# Reading a nanobody interface on a NIPSNAP family protein

The surface this binder covers is a largely helical patch, edged by loops, on a NIPSNAP family containing protein from Pseudomonadota. The binder is a 113-residue nanobody (VHH). All structures and binding effects here come from computation, not from measurement.

Target sequence: MLLDVRTYKIKPGCMAPHLELYGRLGYPVQLKYLGEPLCFAQAETGELNSIVHVWVYDSAADREQKRGRMAQDPDWKNYLSESARAGYILEQKNSLMTPTAFAPPIPKRSI

Starting binder sequence: QVQLQESGGGLVQPGGSLRLSCAASGTISNIFRMGWYRQAPGKERELVASIFKGGYKIYAESVEGRFTISRDNVKNTLYLQMNSLKPEDTAMYYCRDFRTRSWGQGTQVTVSS

This is the structural model for those sequences.
């Protein structure tokens, strides 16, 4: 099991329009290929204007295959183009992690 | 909260068709995604199809090309057109609103010769 922990920094004042654009054009496509995320949250305090979402894969190979199929989808390409034009995302990072032996059970991801 | 009422299930022969309906009422202004799930005896619920507010649709591979999800925004009704039905499609079918995590009571679909 592999976790892809992603952090996005959003331009101040642009969180609402970013979430509208992503929810309409991006999230449905990611759900189709990757399944439901383990978590999707925005900062309440601290690094304001940041978002964390966590994607779950069976393995690195599973991640490569699913992301590869998503990358070929015209709807995903359209979201990336619209997102780039909007300029709401200032920075993005990820960390690939594995669950520890005492991690709570992670349910199978559904679409 | 959203209230969901499924209808249109029944007994049908293999190769037949059914159209399921799910009427949504209550606080429906915030519906982002609705869908159909099914549960066969001894199995977990699985997604059959879903539709997003913007019209994007997702189908399970087992039903793609045979089932069509649609929504009437005026009537606030979700539909599932099921064609070329197979015995493997036998299950209780549930409507879901993903934002409120609301479920309907379900409608039985039985495909049997």
């Amino acid at each position: 099991m592999l976790l892809d922990v992603r952090t996005y920094k959003i331009k101040p004042g642009c969180m609402a329009p970013h979430l509208e654009l992503y929810g309409r054009l991006g999230y449905p496509v990611q759900l189709k290929y990757l399944g439901e995320p383990l978590c999707f949250a925005q900062a309440e305090t601290g690094e304001l204007n940041s978002i964390v979402h966590v994607w779950v894969y069976d393995s690195a190979a599973d991640r490569e295959q699913k992301r590869g199929r998503m990358a070929q989808d015209p709807d995903w390409k359209n979201y990336l183009s619209e997102s780039a034009r909007a300029g709401y995302i200032l920075e993005q990072k990820n960390s690939l992690m594995t669950p520890t032996a005492f991690a709570p059970p992670i349910p199978k991801r559904s679409i | 909260q959203v209230q969901l009422q499924e209808s249109g299930g029944g007994l049908v022969q293999p190769g037949g068709s059914l159209r399921l309906s799910c009427a949504a009422s209550g606080t429906i202004s915030n519906i982002f995604r609705m869908g159909w799930y099914r549960q066969a005896p001894g199995k977990e619920r699985e997604l059959v199809a879903s539709i997003f507010k913007g019209g994007y649709k997702i189908y399970a591979e087992s039903v793609e090309g045979r089932f069509t999800i649609s929504r009437d925004n005026v009537k606030n009704t979700l539909y599932l057109q099921m064609n070329s039905l197979k015995p493997e499609d036998t299950a209780m079918y549930y409507c879901r609103d993903f934002r409120t995590r609301s479920w309907g009571q379900g409608t039985q679909v039985t495909v049997s010769s």

Residues are numbered sequentially along each chain, not by an antibody scheme. In the starting design, the binder's CDR1 places F32 against target G23 and Y27, while R33 touches target L31 and hydrogen-bonds to the backbone of I111. In CDR2, F52 lies on target Y27, P28 and L31; Y56 on P28, V29, K32 and D75; and I58 on L31, K32 and I111. Framework residue L47 also meets target I111.

Each round makes its changes in the current lead, the best binder so far, and is judged against it.

## Round 1: I58V

Problem: Could I58V boost the binder's affinity for the target?

Solution: No, predicted binding falls sharply. In CDR2, I58 rests against target L31, K32 and I111, but the valine variant has no reliable docked position. Valine is one carbon shorter and may leave a gap, though the contacts do not explain so large a loss. The starting design remains the current lead.

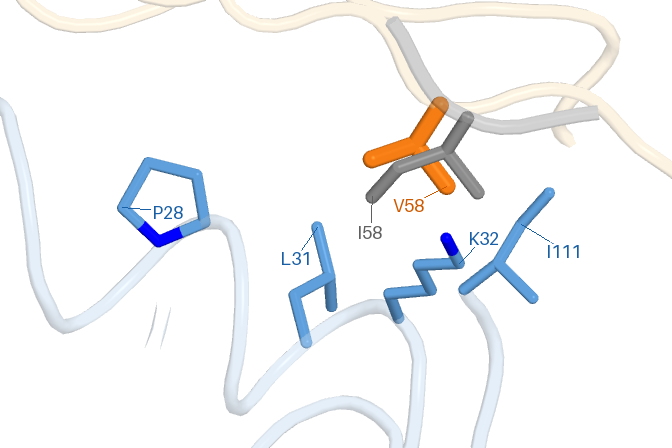
I58V beside target P28, L31, K32 and I111, with the old side chain gray, the new one orange and target residues blue. Here and below, any dashes link polar atoms that lie close in one sampled model; the description keeps to bonds found in a majority of the models.

## Round 2: F32Y

Problem: Does F32Y make the binder–target association less stable?

Solution: No, the association is predicted to become more stable. Tyrosine keeps this CDR1 ring against target G23 and Y27 and adds a hydrogen bond to the G23 backbone. Its hydroxyl probably anchors the ring, outweighing the loss of contact between binder Y56 and target K32. F32Y is carried forward.

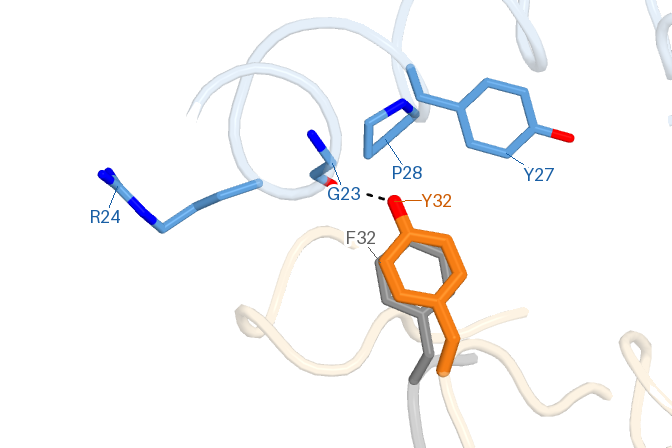
F32Y with target G23, R24, Y27 and P28.

## Round 3: Y59L and F98N

Problem: Suppose Y59L and F98N were present. Would the nanobody become a poorer binder?

Solution: No, it is predicted to be a better one. Position 59 in CDR2 has no lasting target contact before or after. In CDR3, F98 only grazes target E36 and I111, and asparagine makes no persistent contact. Elsewhere, binder R33 gains a salt bridge with target E36. That charge pairing may explain the improvement, but neither change can be credited alone. Both join the current lead.

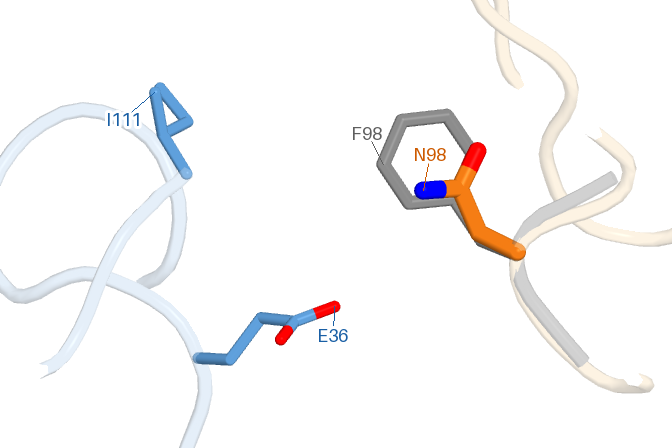
F98N with target E36 and I111.

## Round 4: Y32V and F52R

Problem: Could Y32V together with F52R strengthen binding?

Solution: No, predicted binding is far weaker. Y32 bonds to target G23 and lies against Y27, while F52 covers Y27, P28 and L31. With both rings replaced, no dependable binding mode emerges. Valine cannot supply the hydrogen bond, and arginine brings charge to a nonpolar patch, so either could be responsible. The pair is dropped.

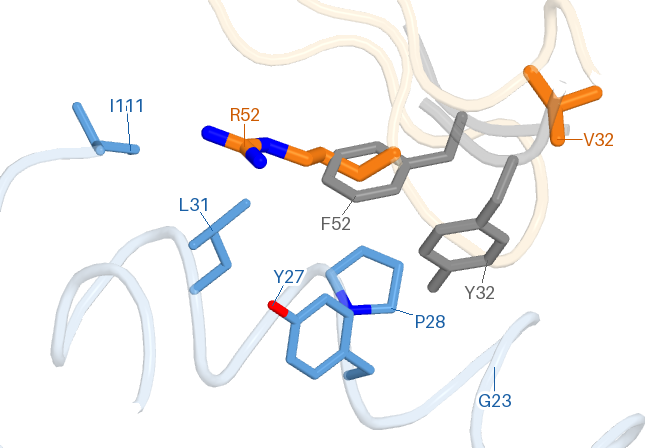
F52R and Y32V, laid onto the earlier design's pose, with target G23, Y27, P28, L31 and I111.

## Round 5: Y32F

Problem: Does Y32F destabilize the complex?

Solution: Yes, the modelled complex is less stable. Phenylalanine still sits against target G23 and Y27, but the hydrogen bond to the G23 backbone disappears. Since the side chains differ only by a hydroxyl, this reversal of round 2 supports the value of that group. The current lead keeps Y32.

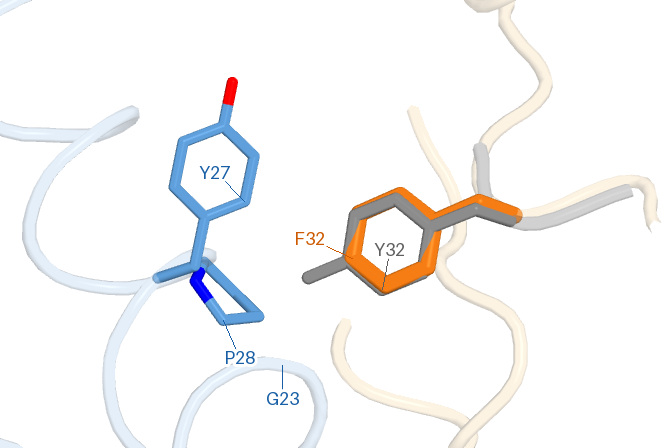
Y32F with target G23, Y27 and P28.

## Round 6: Y32L and R96H

Problem: Suppose the binder carried Y32L and R96H. Would it bind more poorly?

Solution: Yes, much more poorly, according to the prediction. Leucine lacks the ring and hydroxyl that Y32 presents to target G23 and Y27, and the variant cannot be placed with confidence. R96 in CDR3 has no regular target contact, which makes Y32L the likelier cause, although an indirect effect of R96H remains possible. Neither is kept.

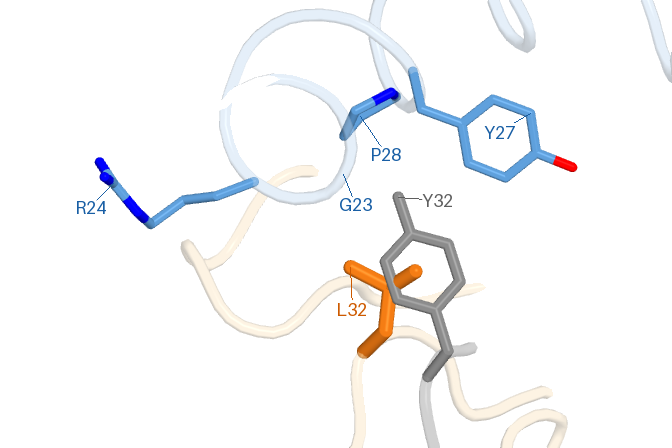
Y32L with target G23, R24, Y27 and P28.

## Round 7: R33V

Problem: Could R33V raise the binder's affinity?

Solution: No, computed affinity drops steeply. R33 in CDR1 both leans on target L31 and forms the salt bridge with E36, whereas the valine variant finds no convincing fit. A short, neutral side chain probably cannot replace arginine's combination of reach and positive charge. R33 stays.

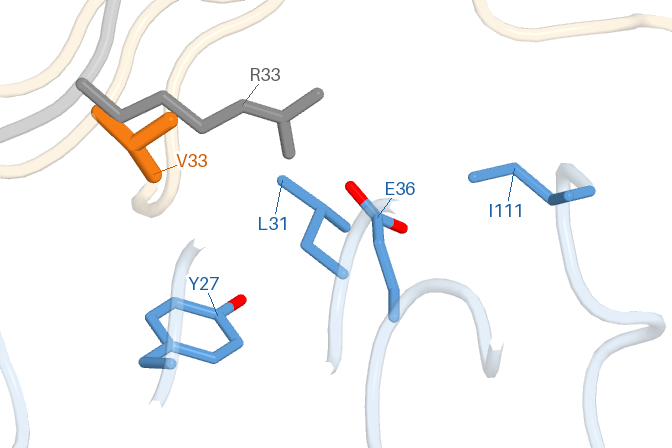
R33V with target Y27, L31, E36 and I111.

## Round 8: Y32L and Y56S

Problem: Do Y32L and Y56S make the association less stable?

Solution: Yes, it is expected to be far less stable. Y32 holds target G23 and Y27, and Y56 spreads over P28, V29 and D75. After both changes, the binder's placement is uncertain. Losing aromatic surface in both CDR1 and CDR2 is a plausible cause, but the two effects cannot be separated. The current lead stands.

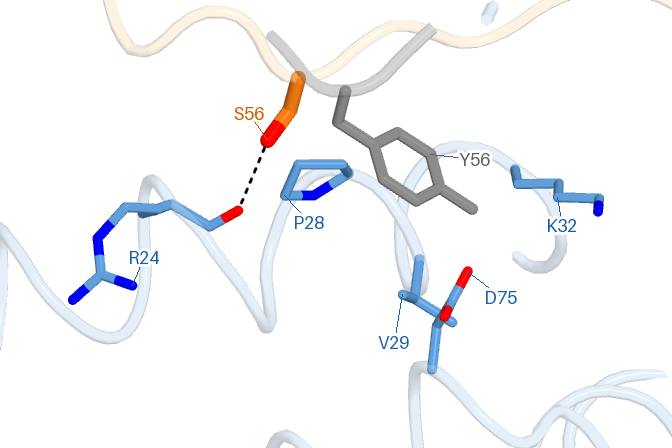
Y56S with target R24, P28, V29, K32 and D75.

## Round 9: F52I and Y56M

Problem: Suppose F52I and Y56M were introduced. Would the result be a poorer binder?

Solution: Yes, a far poorer one is predicted. The CDR2 rings flank target P28, with F52 also meeting Y27 and L31, and Y56 meeting V29 and D75. Their replacements yield no credible docking. Both new residues are hydrophobic, which suggests that nonpolar character alone is insufficient at one or both positions. The changes are discarded.

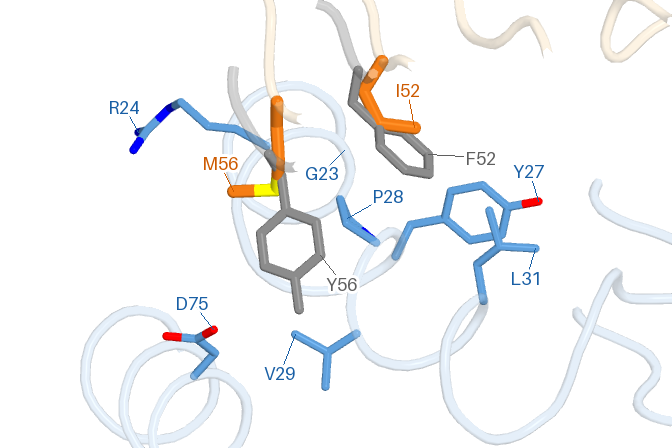
Y56M and F52I with target G23, R24, Y27, P28, V29, L31 and D75.

## Round 10: R33M

Problem: Could R33M tighten binding to the target?

Solution: No, modelled binding weakens greatly. Methionine is long and flexible enough that it might mimic arginine's contact with target L31, but it cannot form a salt bridge with E36, and no reliable complex results. Taken with R33V, this suggests that the charged tip matters beyond length alone. R33 is retained.

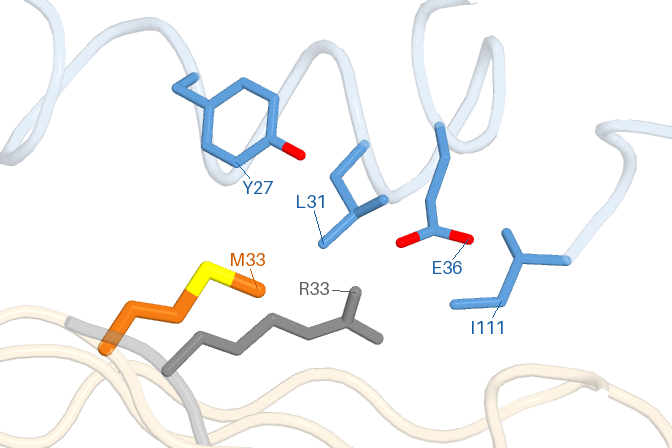
R33M with target Y27, L31, E36 and I111.

## Round 11: I58V

Problem: Does I58V, made in the current lead, leave the complex less stable?

Solution: No, predicted stability rises. Here I58 touches target K32 and I111, whereas valine touches L31 and K32. Binder Y37, in the framework, trades a hydrogen bond to the target's I111 backbone for one to E36. Binder L47 gains contact with target L31, while Y56 loses V29 and D75.

The smaller side chain may let the interface settle differently. The same change fares badly in round 1, so its benefit appears to depend on some or all of F32Y, Y59L and F98N. I58V is carried forward.

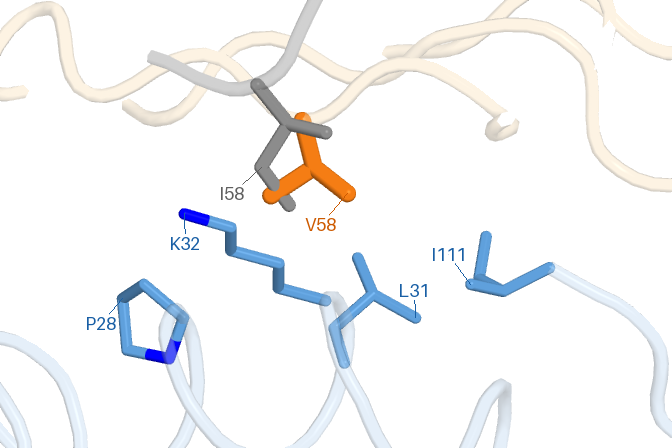
I58V with target P28, L31, K32 and I111.

## Round 12: Y32I

Problem: Suppose Y32I were present. Would the nanobody bind less well?

Solution: Yes, it is predicted to bind far less well. Tyrosine's hydrogen bond to target G23 and its packing against G23 and Y27 all go, and isoleucine makes no stable contact in their place. Its short, branched shape probably cannot reach the surface that the ring covers. Y32 remains.

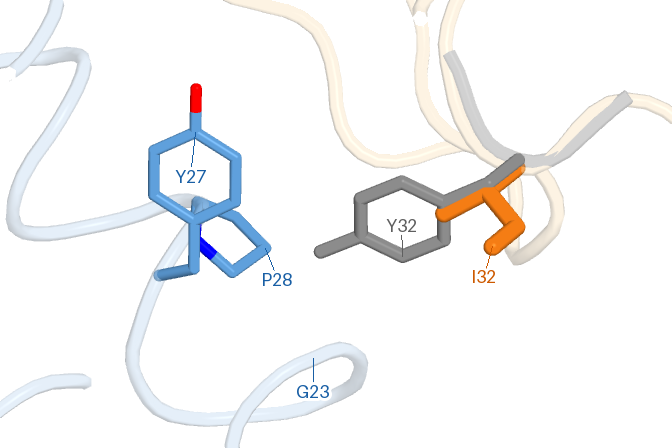
Y32I with target G23, Y27 and P28.

## Round 13: Y32K

Problem: Could Y32K improve affinity for the target?

Solution: No, expected affinity is much lower. Lysine is long and can donate hydrogen bonds, yet it keeps none of tyrosine's contacts with target G23 and Y27 and establishes no others. A flexible, charged chain seems a poor substitute for a flat ring on this helix. The change is rejected.

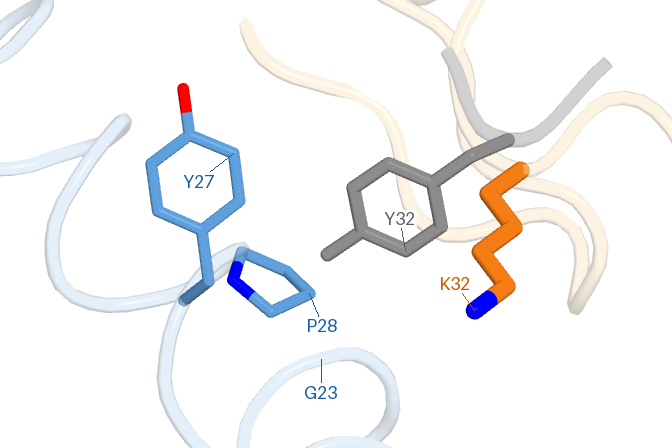
Y32K with target G23, Y27 and P28.

## Round 14: Y56F

Problem: Does Y56F loosen the binder–target association?

Solution: Yes, the computed association is far less stable. In the current lead, Y56 packs only against target P28, yet removing its hydroxyl leaves the binder without a trustworthy placement. The contacts do not explain this, since Y56 shows no hydrogen bond to the target. The tyrosine is kept.

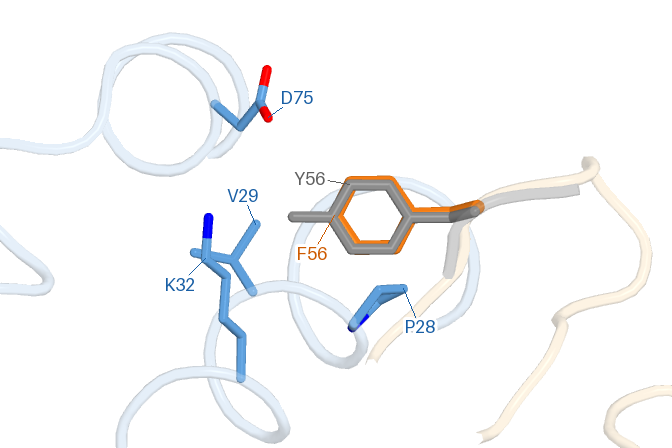
Y56F with target P28, V29, K32 and D75.

## Round 15: Y32Q and F52V

Problem: Suppose Y32Q and F52V were combined. Would that make a poorer binder?

Solution: Yes, a much poorer one in the model. Y32 and F52 together cover target G23, Y27, P28 and L31, and the variant has no well-defined bound position. Glutamine can hydrogen-bond but has no ring, and valine offers less surface than phenylalanine. Either shortfall could account for the result, and neither change is adopted.

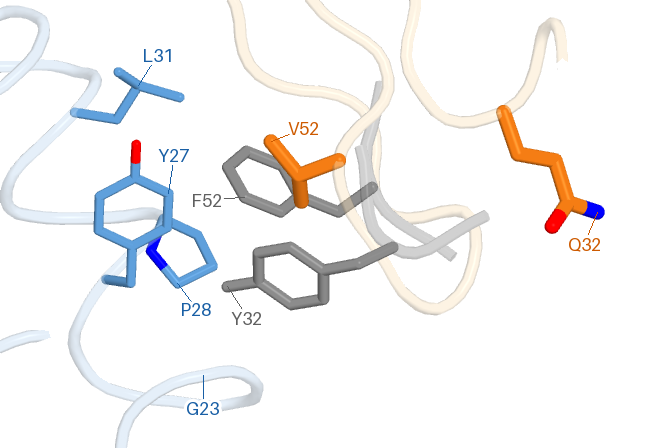
F52V and Y32Q with target G23, Y27, P28 and L31.

## Round 16: Y32F

Problem: Could Y32F enhance binding now that V58 is in place?

Solution: No, predicted binding declines. As in round 5, phenylalanine preserves the packing on target G23 and Y27 but gives up the backbone hydrogen bond. The penalty is milder than with isoleucine or lysine, suggesting that the ring does much of the work and the hydroxyl adds to it. The current lead is unchanged.

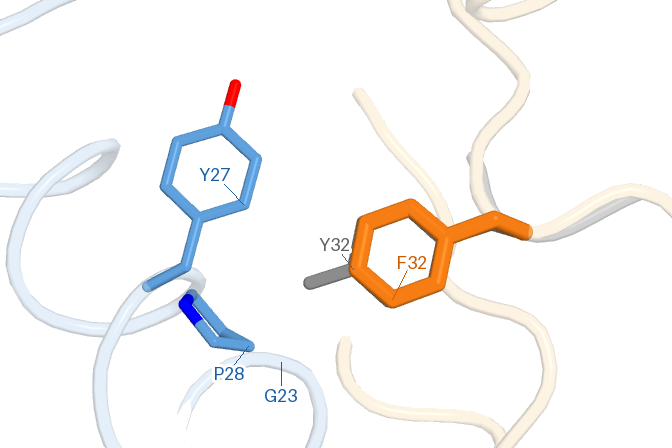
Y32F with target G23, Y27 and P28.

## Round 17: R33S

Problem: Does R33S reduce the stability of the complex?

Solution: Yes, predicted stability falls a long way. Serine loses both the contact with target L31 and the salt bridge with E36. Neighboring binder Y32 also lets go of target G23 and Y27, hydrogen bond included, so R33 may help hold this part of CDR1 against the target. R33S is dropped.

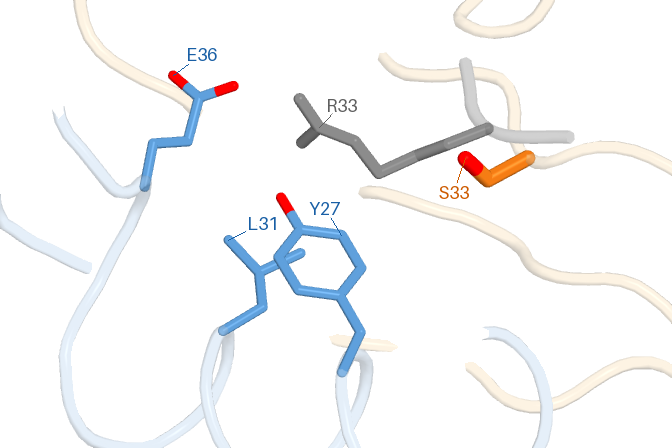
R33S with target Y27, L31 and E36.

## The best design

The best design overall comes from round 11 and carries F32Y, I58V, Y59L and F98N. It is predicted to bind far better than the starting design, with a confidently modelled interface.

Final binder sequence: QVQLQESGGGLVQPGGSLRLSCAASGTISNIYRMGWYRQAPGKERELVASIFKGGYKVLAESVEGRFTISRDNVKNTLYLQMNSLKPEDTAMYYCRDNRTRSWGQGTQVTVSS

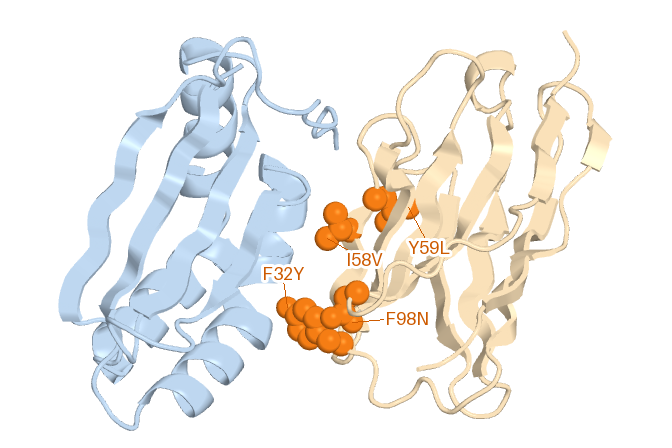
The whole final complex, with the target pale blue, the binder pale orange and the side chains that differ from the start as orange spheres.

## What this target wants from a binder

The predictions favor aromatic side chains along the target's helical patch. Binder position 32 does best with tyrosine, which covers target G23 and Y27 and bonds to the G23 backbone. F52 covers target Y27, P28 and L31, although it is never changed alone, so its individual importance is inferred. Position 56, against target P28, prefers tyrosine even over phenylalanine.

They also favor arginine at binder position 33, reaching past target L31 to pair with E36. The framework contributes too, with Y37 bonding to target E36 and L47 resting on L31 and I111. Valine suits position 58, against target L31 and K32, but only in the background containing Y32, L59 and N98. The last two help as a pair without steadily touching the target.

The changes to avoid, on these predictions, are removing the aromatic rings, stripping the hydroxyl from Y32 or Y56, and replacing R33 with a neutral residue.